# Mutating a nanobody against L-rhamnose mutarotase

The target is a bacterial L-rhamnose mutarotase, an enzyme that interconverts the anomers of L-rhamnose.

Target sequence: MKQAFVMQLKPGCEAQYRQRHDEIWPDLVVLLKDYGIADYHIYLQPQTLQLFAHCSVPDNFDGAALKQEAVMQRWWHSMSPLMATLPGSHEPLSIPLQPMFCLE

The binder is a nanobody of 126 residues, numbered sequentially along the chain.

Starting sequence: QVQLVESGGGPVEAGGSLRLSCAASGRTDSIQIMAWFRQAPGKEREFLSVLVWGDGSTSIADSVKGRFTMSRDPAKITVYLQMNGLKPEDTAVYYCAAIRNPNLDVDLVTDEYDDWGQGTQVTVSS

Predicted complex (target, then binder):
């Protein structure tokens, strides 16, 4: 199952955002893979600072449980100064994108 | 244009519960984010919770975390605010708000919302 969404980077945070992902925590990588997340790509539109992401998740993907994981929460806390978040949370504000076409 | 109509307010005793509803009509396919706010007499409008329409993700303000929860019914294009353990301090007019096609560089705790309901009064007696 494909997921796609858009997030927002804050001005001046491009290099740090990239560096944090270049130095992604090994525990986070293990966690994401344990949940079955694959083919996870994030792209920046440099004029708007929108971050477009897509990944594959299994049919039984438990996104709600992933959000409660301590490693996920700590990662979001570390990233939250760089990007728009849900109020009262460190979770990135993510707007799901509507699928429009798939070439098999 | 989106029209928002809140309901479910009223008097309630301290410790009681209420469920507020906010039904959306009009061009509802454009709704991206919905939120609940409240305003007590003589106070600034206070952010309570937000819901991302596409996946139902929510966030709750710390002041009411553990007592209030936000949810949706996609079939009815309606959001709810379940309020438990109500206190006299929760007495306020409660507002529903929506963002259509957001600029994601917005502060969701401010009043940058495109559409607002008329509000519903909640009065908590001691």
């Amino acid at each position: 199952m494909k997921q796609a969404f858009v997030m927002q980077l804050k001005p001046g945070c491009e290099a740090q955002y990239r560096q944090r992902h270049d130095e992604i925590w090994p525990d986070l990588v293990v966690l994401l893979k344990d949940y079955g997340i694959a083919d996870y790509h994030i792209y920046l539109q440099p004029q708007t600072l929108q971050l477009f992401a897509h990944c594959s998740v299994p049919d039984n993907f438990d996104g709600a449980a992933l959000k409660q994981e301590a490693v996920m929460q700590r990662w979001w806390h570390s990233m939250s100064p760089l990007m728009a978040t849900l109020p009262g949370s460190h979770e990135p504000l993510s707007i799901p994108l509507q699928p429009m076409f798939c070439l098999e | 244009q989106v029209q928002l109509v809140e309901s479910g307010g009223g008097p309630v005793e301290a410790g009681g519960s209420l469920r507020l509803s906010c039904a959306a009509s009009g061009r509802t396919d454009s709704i991206q984010i919905m939120a609940w706010f409240r305003q007590a007499p003589g106070k600034e409008r206070e952010f309570l919770s937000v819901l991302v329409w596409g996946d139902g993700s929510t966030s709750i303000a710390d002041s009411v975390k553990g007592r209030f929860t936000m949810s949706r019914d996609p079939a009815k294009i309606t959001v709810y605010l379940q309020m438990n353990g109500l206190k006299p301090e929760d007495t306020a007019v409660y507002y529903c708000a929506a963002i259509r096609n957001p600029n994601l560089d917005v502060d969701l705790v401010t009043d940058e919302y495109d559409d607002w309901g008329q509000g519903t009064q909640v009065t908590v007696s001691s």

The site combines strand residues V6 and Q8, helix residue K67, and a loop stretch from L86 to P96. All structures and binding changes here are computed predictions, not observations. Each step mutates the best design so far, the incumbent, and is compared with it.

## Step 1: L to F at position 108

In the nanobody's CDR3, L108 rests against the target's P87 and L93. The mutation is predicted to be deleterious, and the starting design stays. The variant has no reliable pose; the aromatic ring may be too bulky for this spot.

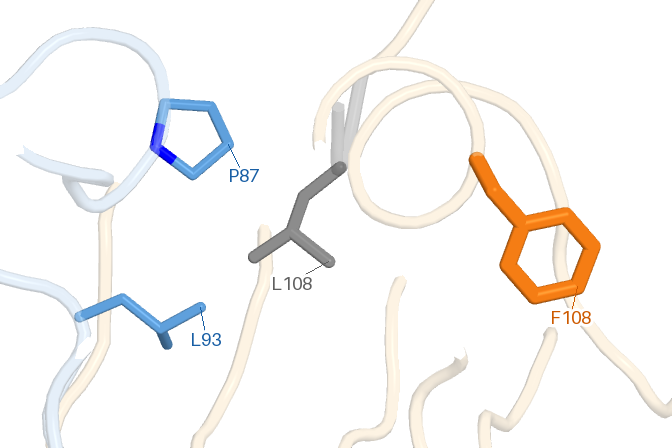
L to F at position 108, overlaid on the earlier pose near P87 and L93, with the old side chain gray, the new one orange and target residues blue. Here and below, any dashes link polar atoms that lie close in one sampled model; only those that persist from model to model count as bonds in the text.

## Step 2: S to T at position 57 and L to I at position 104

S57 in CDR2 hydrogen-bonds to the target's K67, while L104 in CDR3 lies against its V6, Q8 and I95. Predicted binding is essentially unchanged, so neither mutation is kept. T57 preserves the hydrogen bond, but the pose shifts and I104 only grazes Q8 and T48. The nanobody's Q32 now meets I95, perhaps compensating.

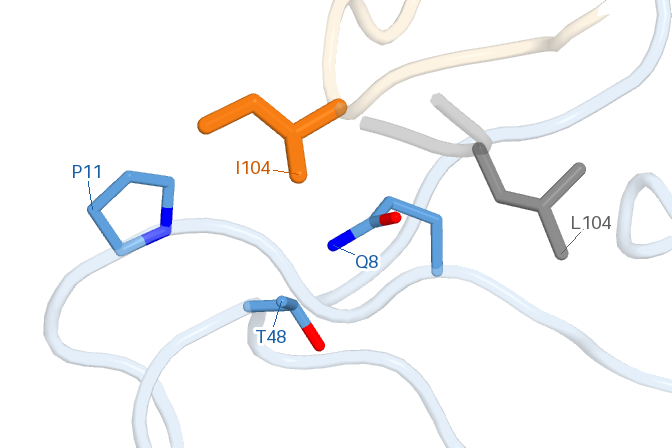
L to I at position 104 near the target's Q8, P11 and T48, with the old binder overlaid on the new pose.

## Step 3: G to S at position 54

G54 in CDR2 makes only glancing contact with the target's P96. With serine, the nanobody is far less likely to bind, by the model, and the mutation is dropped. No dependable pose emerges. The loop may need a backbone conformation that favors glycine, or lack room for a side chain.

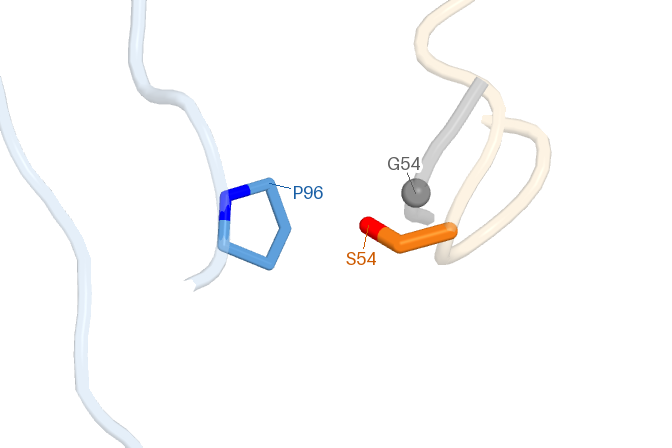
G to S at position 54, beside the target's P96.

## Step 4: T to W at position 58

T58 in CDR2 just brushes the target's L86. Tryptophan is expected to enhance affinity, and this variant becomes the incumbent. W58 is equally marginal to the interface, although the nanobody's V52 gains contact with the target's I95. The contacts offer little explanation, and the effect may be indirect.

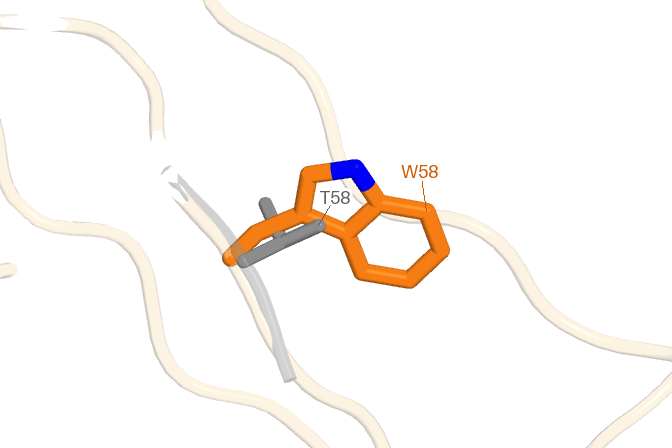
T to W at position 58, with no target residue close enough to draw.

## Step 5: D to N at position 55

D55 in CDR2 sits against the target's P96. The modelled interface improves, and N55 is carried forward with W58. Asparagine retains that contact and hydrogen-bonds to the backbone of S94, while the nanobody's S57 gains a hydrogen bond to the target's E91. The amide is similar in size to the carboxylate but is uncharged and can donate hydrogen bonds, which probably explains the gain.

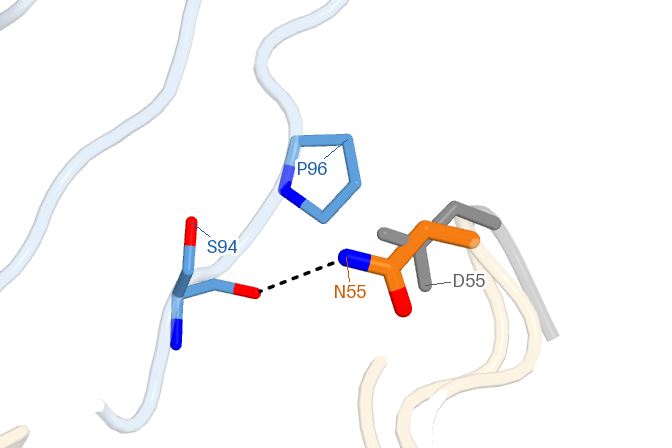
D to N at position 55, with the target's S94 and P96.

## Step 6: S to R at position 59 and L to N at position 104

S59 in CDR2 hydrogen-bonds to the target's backbone at P87, and L104 now covers the target's V6, M7, Q8, L93 and I95. Predicted binding is much weaker, and the pair is discarded. The model cannot place this variant with confidence. Arginine may crowd the target loop, and asparagine may suit the largely nonpolar patch poorly, but their effects cannot be separated.

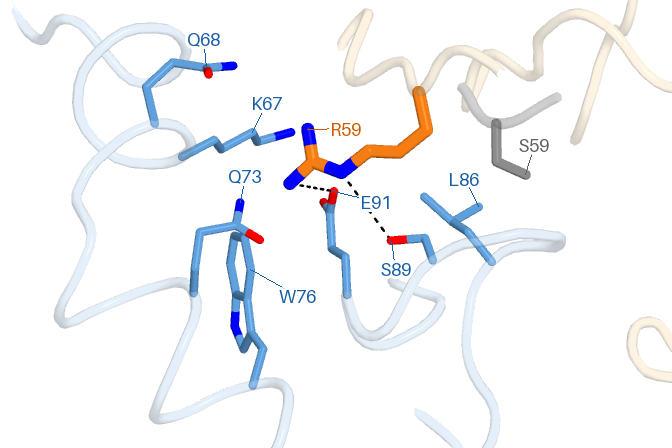
S to R at position 59, with target residues including K67, L86, S89 and E91.

## Step 7: V to R at position 50

V50 in CDR2 lies against the target's P87, as do the nanobody's F47, L108 and V109. Arginine is expected to reduce affinity sharply, so the incumbent stands. There is no trustworthy pose to inspect, but a long, charged side chain plausibly disrupts this hydrophobic cluster.

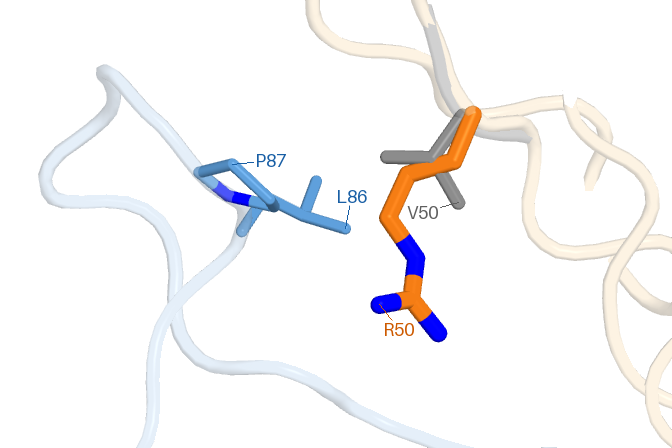
V to R at position 50, overlaid on the earlier pose beside the target's L86 and P87.

## Step 8: P to L at position 102

P102 in CDR3 contacts the target's I95. The mutation is predicted to be beneficial, and L102 joins W58 and N55 in the incumbent. Leucine keeps the contact, although the nanobody's I33 loses I95 and its L104 loses M7. With no new partner to account for the gain, a better nonpolar fit or a freer backbone is only a conjecture.

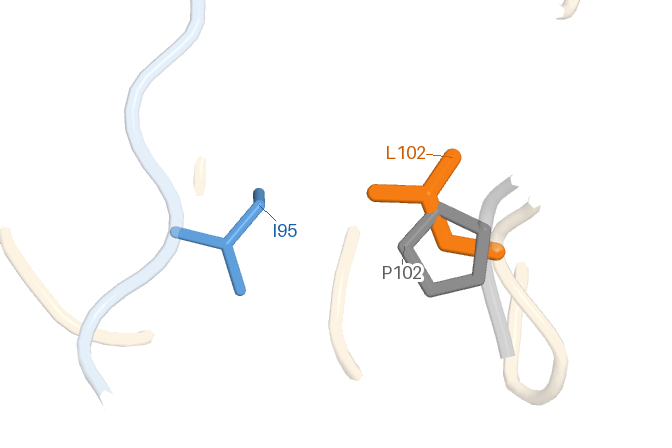
P to L at position 102, next to the target's I95.

## Step 9: N to E at position 55 and S to Y at position 59

N55 bonds to the target's S94 backbone and touches P96; S59 bonds to the P87 backbone and by now also touches L86. The modelled interface deteriorates severely, and neither mutation survives. The pose is uncertain. Both replacements are larger and could break these backbone hydrogen bonds, so either might be responsible.

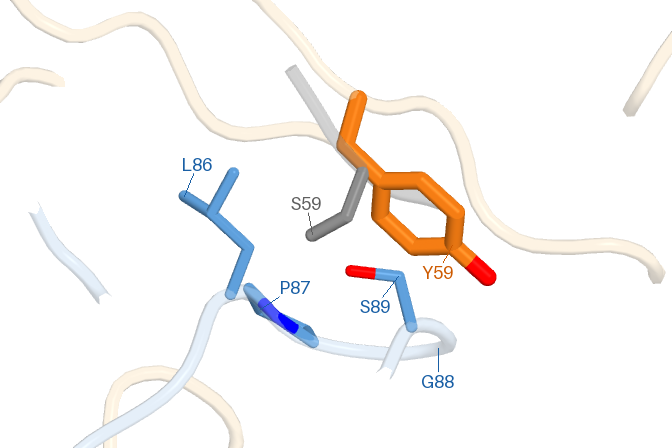
S to Y at position 59, alongside the target's L86, P87, G88 and S89.

## Step 10: L to F at position 104

In the incumbent, L104 meets the target's V6, Q8 and I95. Phenylalanine is predicted to be neutral, and leucine stays. The ring keeps those contacts and extends to M7 and L93. This patch seems to have room for an aromatic group, but wider contact alone brings no clear predicted gain.

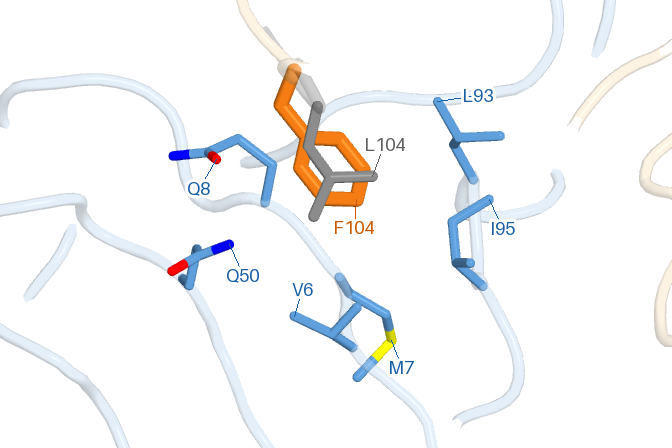
L to F at position 104, among the target's V6, M7, Q8, Q50, L93 and I95.

## Step 11: S to H at position 57

S57 hydrogen-bonds to both K67 and E91 of the target. By the model, the histidine variant is less likely to bind, and it is set aside. H57 keeps both bonds and also leans on K67, so the contacts do not explain the decline. A small hydroxyl side chain may simply fit with less strain.

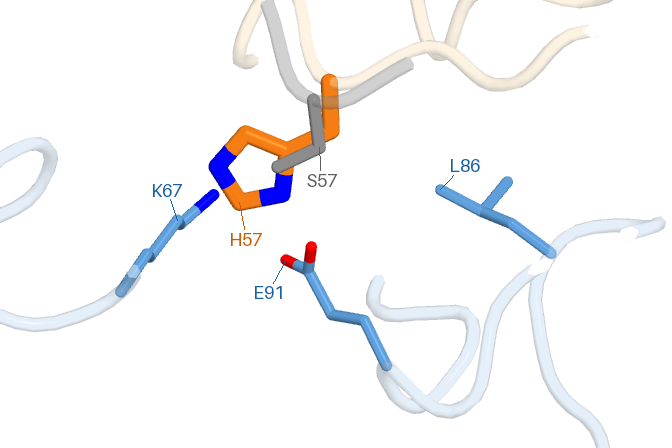
S to H at position 57, with the target's K67, L86 and E91.

## Step 12: N to R at position 101

N101 in CDR3 has no persistent contact with the target. Predicted binding is weaker with arginine, leaving the incumbent in place. R101 makes no lasting contact either. The nanobody's I33 regains I95 and its L104 regains M7, but N55 loses its hydrogen bond to the target's S94, suggesting an indirect effect on how the loops sit.

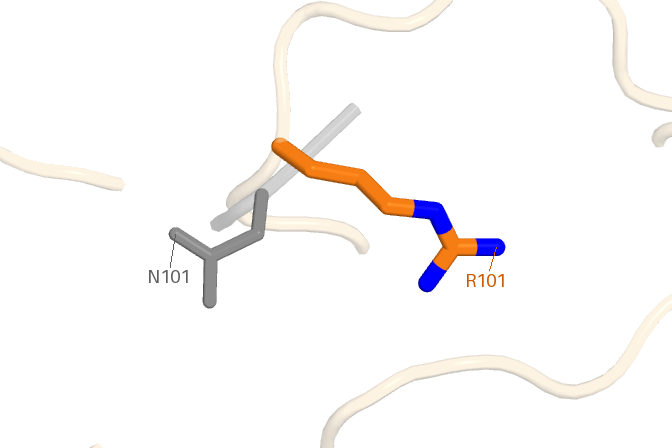
N to R at position 101, with no target residue within drawing range.

## Step 13: S to E at position 59

S59 touches the target's L86 and bonds to its backbone at P87. Glutamate is predicted to be strongly deleterious and is not retained. E59 contacts L86 and S89 but forfeits the backbone bond and brings its negative charge near the target's E91. The hydrogen bonds from N55 to S94 and from S57 to E91 also vanish. Repulsion probably contributes, but every variant with a larger residue here fares badly in the model, so size may matter too.

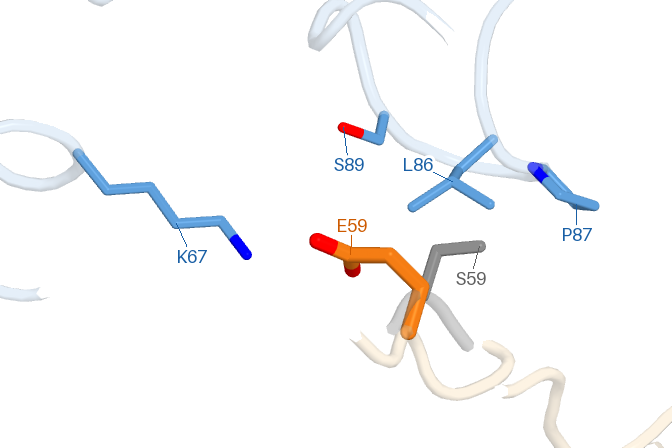
S to E at position 59, near the target's K67, L86, P87 and S89.

## Step 14: L to V at position 108

L108 spans the target's P87 and L93. Valine is expected to reduce affinity, so leucine remains. V108 reaches only P87; meanwhile the nanobody's S59 loses L86 and its L104 loses I95. Together with step 1, this suggests a size preference, with valine too short and phenylalanine too bulky.

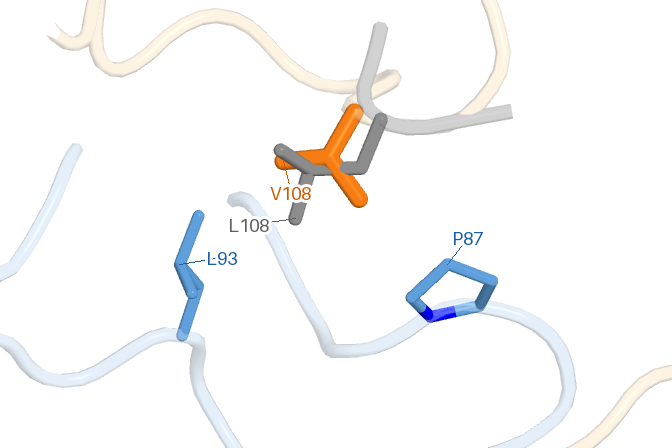
L to V at position 108, with the target's P87 and L93.

## Step 15: N to F at position 55 and S to Q at position 57

N55 touches the target's P96 and bonds to its S94 backbone, while S57 bonds to K67 and E91. The double mutant is much less likely to bind, by the model, and is abandoned. It has no convincing pose. Phenylalanine's side chain cannot replace the amide's hydrogen bond, and glutamine may be too long, but neither is tested alone.

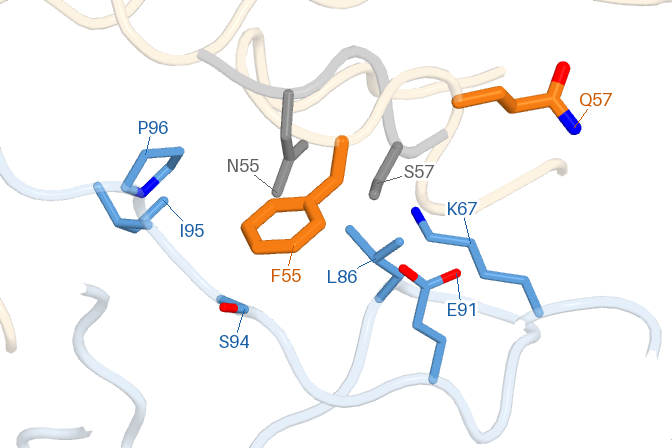
N to F at position 55 and S to Q at position 57, overlaid on the earlier pose near the target's K67, E91, S94 and P96.

## Step 16: N to Y at position 101 and L to F at position 104

N101 makes no stable target contact, and L104 rests on the target's V6, Q8 and I95. Predicted binding is stronger, and both mutations enter the incumbent. F104 again adds M7 and L93, while Y101 forms no steady contact. The nanobody's Q32 gains I95 and its L102 gains L93, whereas V52 loses I95 and S59 loses L86.

Because F104 alone is predicted to be neutral in this same background, Y101 appears to make the difference, either by itself or in concert with F104. It may help shape CDR3 in a way that arginine does not.

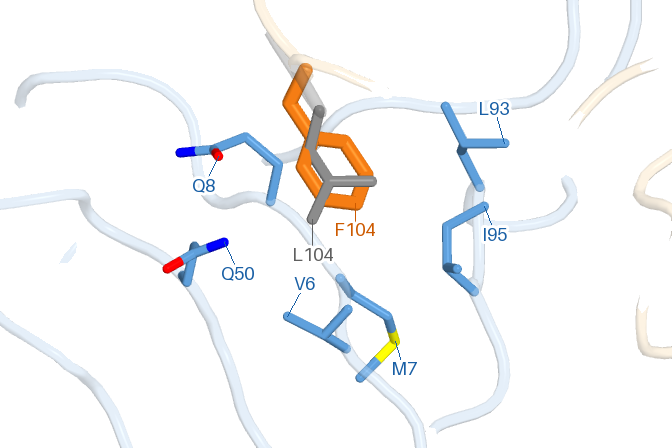
L to F at position 104, surrounded by the target's V6, M7, Q8, Q50, L93 and I95.

## The resulting design

The best design overall comes from step 16 and carries N55, W58, Y101, L102 and F104. Its predicted binding is much stronger than that of the starting nanobody, and its interface is modelled with confidence.

Final sequence: QVQLVESGGGPVEAGGSLRLSCAASGRTDSIQIMAWFRQAPGKEREFLSVLVWGNGSWSIADSVKGRFTMSRDPAKITVYLQMNGLKPEDTAVYYCAAIRYLNFDVDLVTDEYDDWGQGTQVTVSS

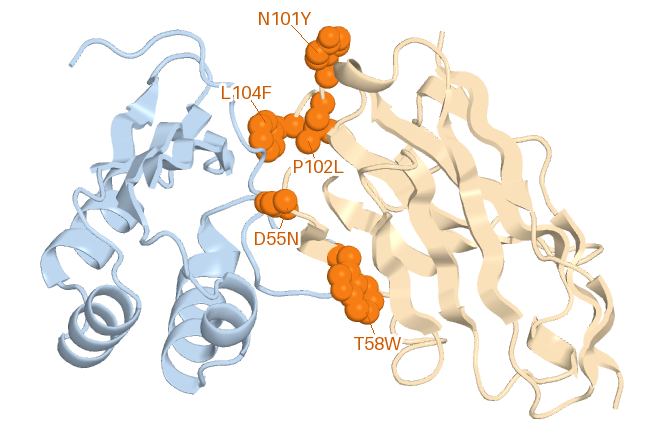
The final complex, with the target pale blue, the binder pale orange and side chains that differ from the start as orange spheres.

## What this target wants from a binder

The predictions favor nonpolar coverage of two neighboring surfaces. The target's P87 is met by the binder's F47, V50, L108 and V109, with leucine the preferred size among those tried at 108. The patch formed by the target's V6, M7, Q8, L93 and I95 suits leucine or phenylalanine at binder position 104, supported by leucine at 102.

In CDR2, the model favors compact, uncharged polar side chains: N55 for the target's S94 backbone, S57 for K67 and E91, and S59 for the P87 backbone. It also prefers glycine at 54, tryptophan at 58 and, alongside F104, tyrosine at 101, although these residues scarcely meet the target, if at all.

The predictions argue against arginine at binder positions 50 and 101, histidine at 57, and larger side chains at 59, notably an acidic one near the target's E91.